Mutating a minibinder against a bacterial FCP1 homology domain

The target, a bacterial FCP1 homology domain-containing protein: MKNNNQTEKMRISFDLDEVLFVSPKTHKIEKPPIFPFSVMYKERVRFGATELINKLQELGYEVWVYTSSYRTQSYIKKLFKLYHIRFDGIVNAQRHLAEVQRDNKTILPQKLPNRYRISLHIDDETIVCTLGQQYGYNTYQLNAQDDDWKEKIIERAAEIKKNLGN

The starting binder, 76 residues long: SLEEELKAQKKEAEKEHEDFKDEREADLRKALEKSGLSDDKKAAIEKMFQQIRKEVREDFEEEWEDYEKEVKKRAQ

This is the structural model for those sequences.
Amino acid sequence: MKNNNQTEKMRISFDLDEVLFVSPKTHKIEKPPIFPFSVMYKERVRFGATELINKLQELGYEVWVYTSSYRTQSYIKKLFKLYHIRFDGIVNAQRHLAEVQRDNKTILPQKLPNRYRISLHIDDETIVCTLGQQYGYNTYQLNAQDDDWKEKIIERAAEIKKNLGN
Amino acid sequence: SLEEELKAQKKEAEKEHEDFKDEREADLRKALEKSGLSDDKKAAIEKMFQQIRKEVREDFEEEWEDYEKEVKKRAQ
């Protein structure tokens, strides 16, 4: 069996707002950090995110953030450390603007996962997911009522990994 | 201008997550008031909060400085 953890681990990215960050008024959430960290880091994380992200990394995927928010990479790292989540890479708005959009007078997509060798991007926004066909990245569109999102994302990732091997 | 655009972007970015400065501090003070903790423990928690605020701000300024340098470099 080939060792697939060399330089070609498949990368999966998650949006933050409306994907990993959710309102407790509308979604079940992971247990917040203990006080006072729960006040300092007020974002709440979608229930199941810790299990899913750790499982994907155990299965041999890299897990990235790709967000259009200006939260710093350090802030994102420190927040998610409280949930025992460690990302293999983080693309925030300023990183995207500097590395993807800024050299190009043509309007590029809000997110371009292909530029970072990301093969599967999870997002709630239809336009981001629709543009994946045009730019050659696969998506999973997450909606608010996706009760089995963990199983479906794992299945989708495995399907895409098989296609890359062929 | 590029300088004006960068300044406006930074202001937007500061607004987007600077809730740390005012609203989170107010929320912390309310929670400490209800906590029943000793004055010494409350002071220790406030000091820790201020240290975290300082670190978050320093990280923001550093990342923003790096971003502005990269944007200006690519523009000329």

The binder's two helices, joined by a loop, lie across a site with a hydrophobic patch (target Phe35, Pro36, Phe37 and Met40) beside target Lys42. The site continues through target Tyr70 to Lys78 and Asn92 to Arg102. All structures here are computed, and so is every verdict on whether binding rises, falls or holds; nothing is measured. Each mutant is built on and compared with the working design, the best so far.

What do Phe49→Trp and Val71→Trp do in the second helix? Phe49 rests on target Met40, while Val71 has no steady target contact.

Result: The mutant comes out behind in the prediction. Trp49 still meets Met40, and Trp71 only grazes target Asn104. The binder's Asp59 loses its salt bridge to target Lys78, so the added bulk may shift the fit.

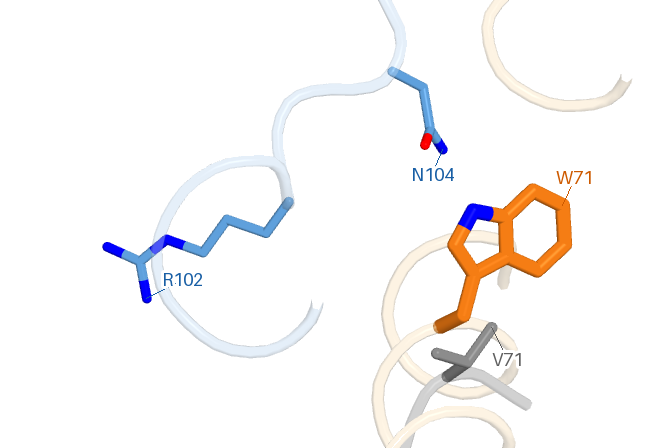
Val71→Trp near target Arg102 and Asn104, with the old side chain gray, the new one orange and target residues blue. Each close-up shows one of several predicted models, with close polar atoms joined by dashes; the text counts only contacts that most of the models share.

How do Glu12→Ala and Leu32→Tyr fare in the first helix? Glu12 lies against target Tyr70, and Leu32 against target Phe35.

Result: The prediction puts this pair far behind, with no reliable binding arrangement. Alanine may offer Tyr70 too little surface, or tyrosine may crowd Phe35.

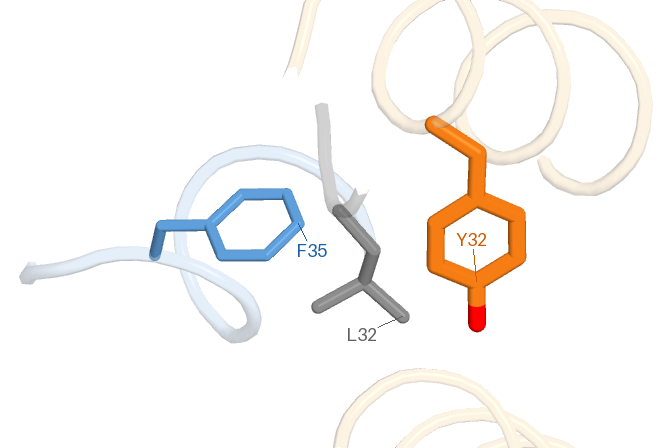
Leu32→Tyr beside target Phe35.

What about His17→Ser with Glu23→Arg, also in the first helix? His17 brushes target Tyr70, and Glu23 forms a salt bridge with target Lys42.

Result: This mutant comes out far behind. Neither new residue holds a target contact, and the binder's Arg24 loses hydrogen bonds to target Met40 and Tyr75. Placing a positive charge opposite Lys42 is a plausible cause.

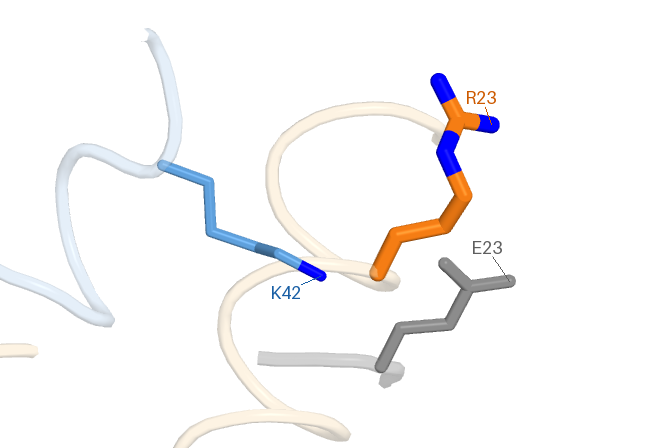
Glu23→Arg beside target Lys42.

What happens with Glu70→Arg and Val71→Asn, late in the second helix? Glu70 just reaches target Ala98, and Val71 makes no lasting contact.

Result: They fall far behind in the prediction. Arg70 pairs with target Glu99 and Asn71 meets target Arg102, but binder contacts with target Phe35, Pro36 and Tyr70 are lost. The new polar contacts may be poor compensation for that packing.

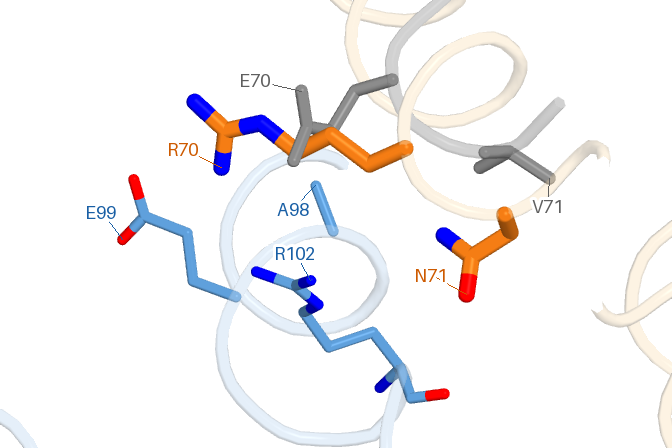
Glu70→Arg and Val71→Asn near target Ala98, Glu99 and Arg102.

How does Glu23→Arg do alongside Phe49→Thr? The original residues pair with target Lys42 and cover target Met40, respectively.

Result: The combination lands far behind, and no dependable complex emerges. Charge reversal and the loss of a large hydrophobic ring could both contribute.

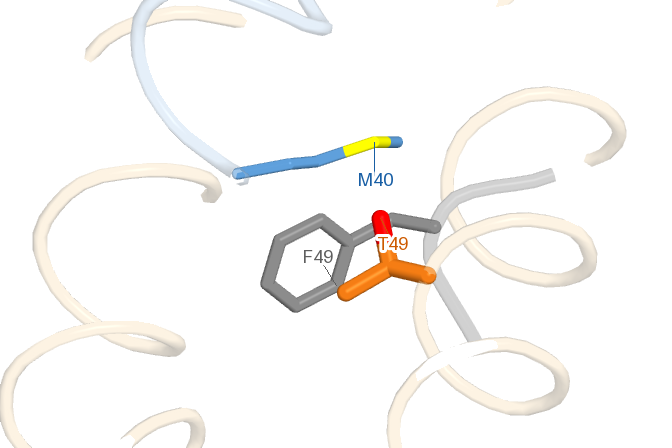
Phe49→Thr beside target Met40.

What follows from Ile52→Met and Glu63→Gln in the second helix? Ile52 touches target Phe37 and Met40. Glu63 rests on target Thr72 and hydrogen-bonds to target Asn92, Gln94 and the Gln73 backbone.

Result: The mutant comes out behind. Met52 trades Phe37 for target Tyr41, and Gln63 merely leans on Gln94. A neutral amide may serve this cluster of hydrogen-bond donors less well than a carboxylate.

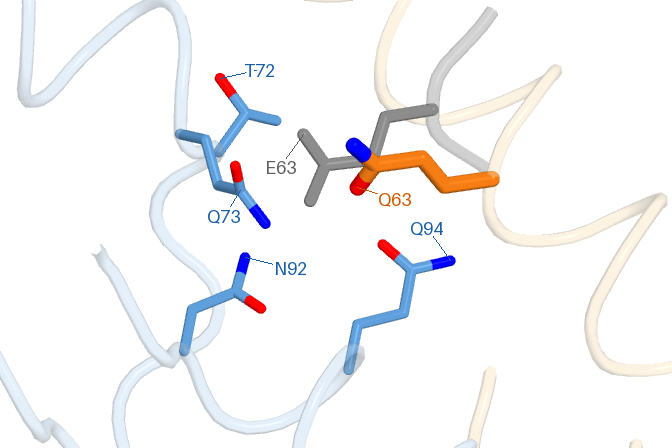
Glu63→Gln among target Thr72, Gln73, Asn92 and Gln94.

Where do Phe49→Val and Tyr67→Gln leave the design? Phe49 covers target Met40, and Tyr67, further along the second helix, lies on target Gln94, Leu97 and Ala98.

Result: Far behind in the prediction, without a trustworthy placement on the target. Removing both rings probably strips hydrophobic surface from separate parts of the interface.

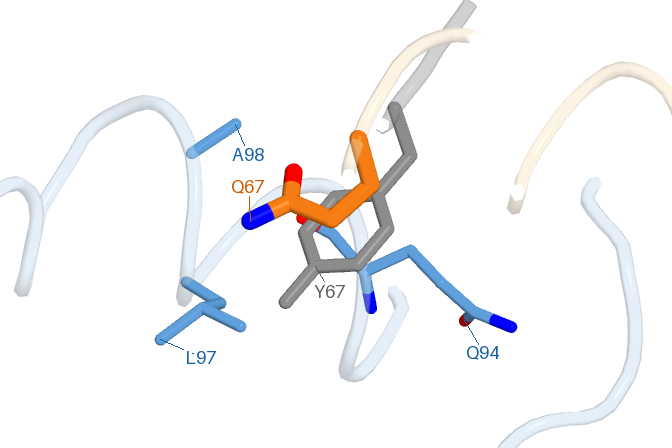
Tyr67→Gln near target Gln94, Leu97 and Ala98.

What is the effect of Glu5→Arg in the first helix and Leu37→Trp in the loop? Neither original residue steadily touches the target.

Result: This mutant comes out ahead and becomes the working design. Trp37 reaches target Phe35, while Arg5 has no steady contact. The larger ring may extend the hydrophobic interface, though the two mutations are not tested separately.

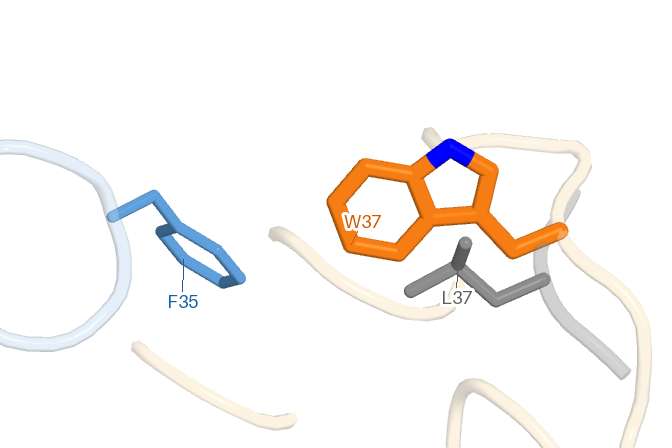
Leu37→Trp beside target Phe35.

How do Glu16→Val and Phe60→Glu compare, one in each helix? Glu16 touches target Ser69 and Tyr70 and hydrogen-bonds to the latter's backbone. Phe60 sits on target Thr72.

Result: They come out far behind in the prediction. Val16 only skims Tyr70, and Glu60 stays on Thr72. Valine's side chain cannot hydrogen-bond, and a charge at position 60 may be costly to bury.

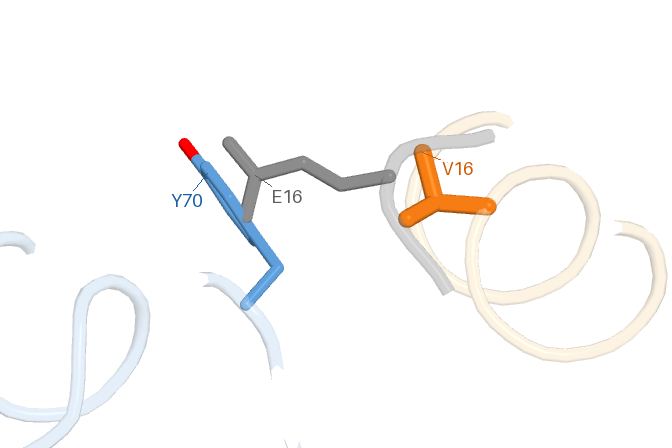
Glu16→Val near target Tyr70, with the old binder laid onto the new pose.

What do Ala13→Val and Phe49→Gly bring? Ala13, in the first helix, touches target Tyr70, and Phe49 now contacts target Val39 and Met40.

Result: The pair ends up far behind, with its position on the target uncertain. Glycine removes the side chain and tends to destabilize helices, while valine may crowd Tyr70.

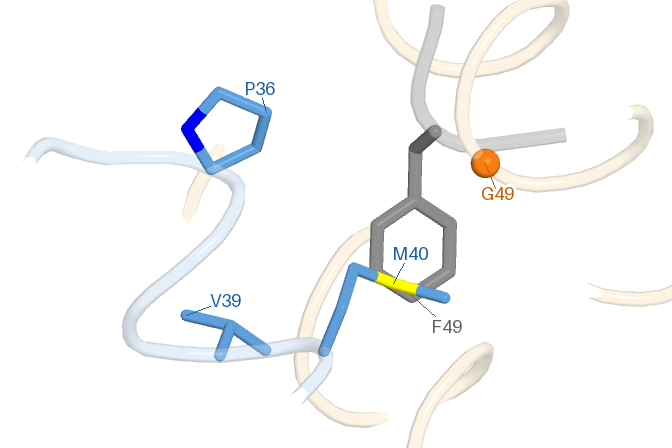
Phe49→Gly near target Pro36, Val39 and Met40.

What about His17→Trp with Trp64→Lys? Here His17 rests on target Tyr75, and Trp64, in the second helix, spans target Tyr70 and Gln94.

Result: The prediction places the mutant far behind. Neither replacement keeps a steady contact, and the binder's Glu63 loses its hydrogen bond to Gln94. Flexible lysine probably cannot replace tryptophan's broad face.

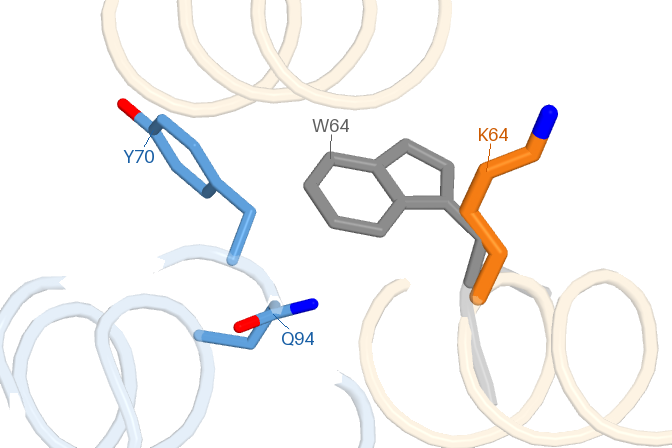
Trp64→Lys near target Tyr70 and Gln94.

How do Glu12→Asp and Tyr67→Leu turn out? Glu12 lies against target Tyr70, and Tyr67 against target Gln94 and Ala98.

Result: They come out ahead, and both join Arg5 and Trp37 in the working design. Each keeps those partners. The binder's Leu2 and Arg5 gain packing on target Leu97, although Glu16 and Trp64 lose interactions with Tyr70. The smaller side chains may let the start of the first helix settle closer.

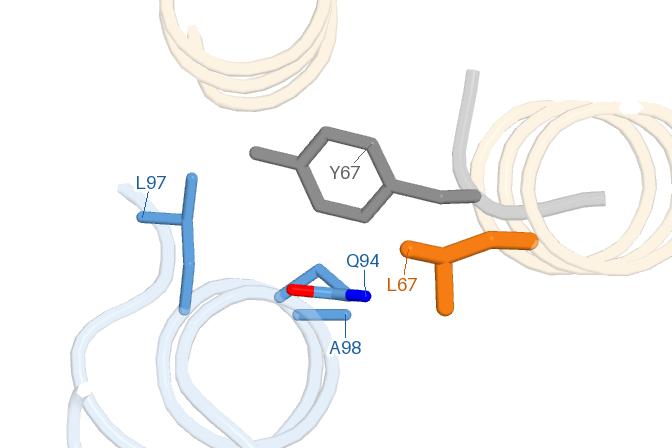
Tyr67→Leu near target Gln94, Leu97 and Ala98.

What happens with Arg5→Tyr and Gln9→Asn in the first helix? Arg5 now touches target Leu97 and Asp103 and hydrogen-bonds to the backbone of target Arg102 and Asn104. Gln9 touches target Tyr70 and Leu97.

Result: This mutant slips behind in the prediction. Tyr5 spreads over Leu97 and target residues 101 to 104, and Asn9 hydrogen-bonds to Tyr70. Losing arginine's backbone hydrogen bonds may outweigh these gains.

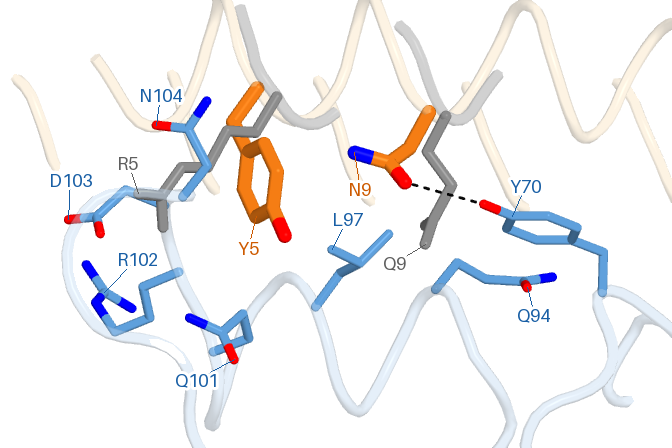
Arg5→Tyr and Gln9→Asn near target Tyr70, Leu97 and Arg102 to Asn104.

What do Val56→Trp and Asp59→Tyr do midway along the second helix? Val56 touches target Met40. Asp59 touches target Ser74 and pairs with target Lys78.

Result: The mutant comes out about level, and the working design stays. Trp56 adds target Tyr41 and Tyr75, while Tyr59 lies on target Thr72, Ser74 and Tyr75. The extra packing may be offset by the lost salt bridge and by binder Phe20 and Arg24 no longer packing on Met40.

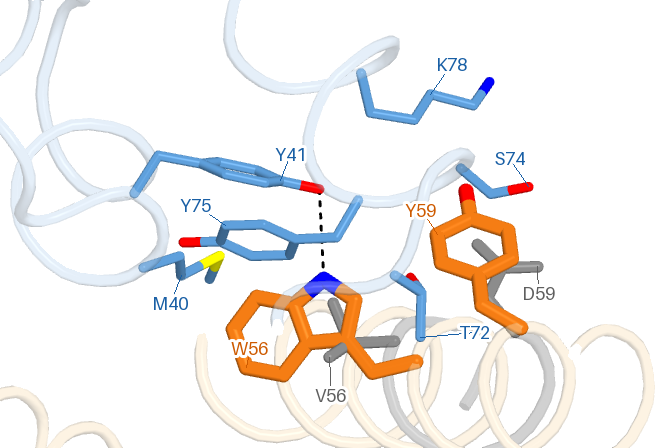
Val56→Trp and Asp59→Tyr among target Met40, Tyr41, Ser74, Tyr75 and Lys78.

How do Arg53→Ala and Glu63→Asp fare in the same helix? Arg53 leans on target Met40, and Glu63 hydrogen-bonds to target Gln73, Asn92 and Gln94.

Result: The prediction is roughly even, and neither mutation is kept. Ala53 hardly reaches Met40. Asp63 keeps the Gln73 backbone bond and swaps Asn92 and Gln94 for target Thr72 and Ser74, suggesting that a shorter acid can find substitute partners.

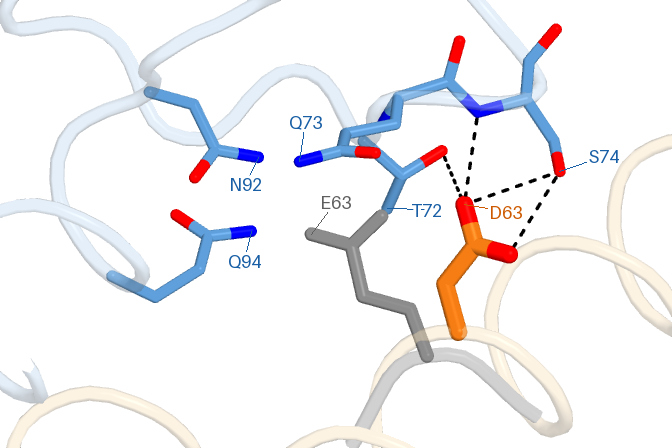
Glu63→Asp among target Thr72, Gln73, Ser74, Asn92 and Gln94.

What about Asp27→Glu and Leu28→Trp in the first helix? Asp27 forms a salt bridge with target Lys42, and Leu28 packs against target Phe35 and Val39.

Result: The mutant comes out far behind. Glu27 keeps the salt bridge, while Trp28 meets Phe35 and target Pro36. Both it and binder Phe49 lose Val39, so the bulky ring may disturb this patch.

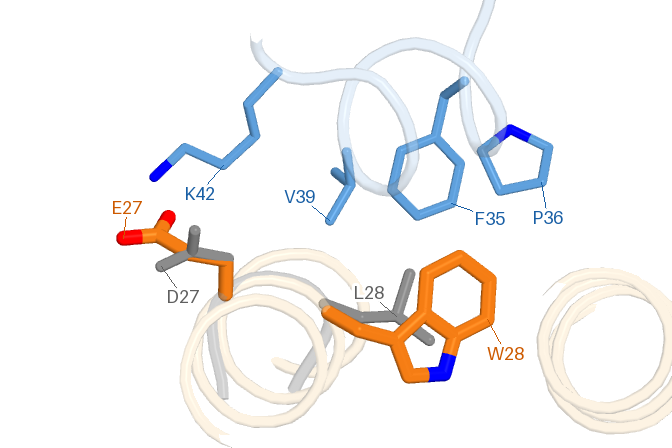
Asp27→Glu and Leu28→Trp near target Phe35, Pro36, Val39 and Lys42.

The best design overall carries Glu5→Arg, Glu12→Asp, Leu37→Trp and Tyr67→Leu. It comes out far ahead of the start in the prediction, with a confidently modelled interface.

Its sequence: SLEERLKAQKKDAEKEHEDFKDEREADLRKALEKSGWSDDKKAAIEKMFQQIRKEVREDFEEEWEDLEKEVKKRAQ

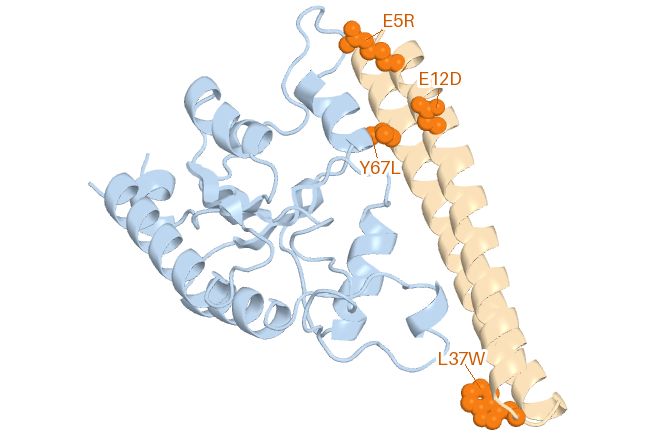
The final complex, with the target pale blue, the binder pale orange and side chains that differ from the start as orange spheres.

What does this target want from a binder? Since mutations come in pairs, single-position preferences are inferences. The predictions favor hydrophobic cover for target Phe35 to Met40, from binder Leu28, Leu32, Trp37, Phe49 and Ile52. They favor acids at binder positions 23 and 27 facing target Lys42, and either Glu or Asp at 63 near target Thr72 and Gln73. Around target Tyr70, Thr72 and Gln94, they favor binder Asp12, small Ala13, Glu16, aromatic Phe60 and Trp64, and compact Leu67. Binder Arg5 suits the target backbone at Arg102 and Asn104.

The predictions argue against a positive charge at binder position 23, shrinking Phe49, charging positions 60 or 64, and added bulk at 28 or 32. New contacts alone are no guide, because several mutants gain them and still come out behind.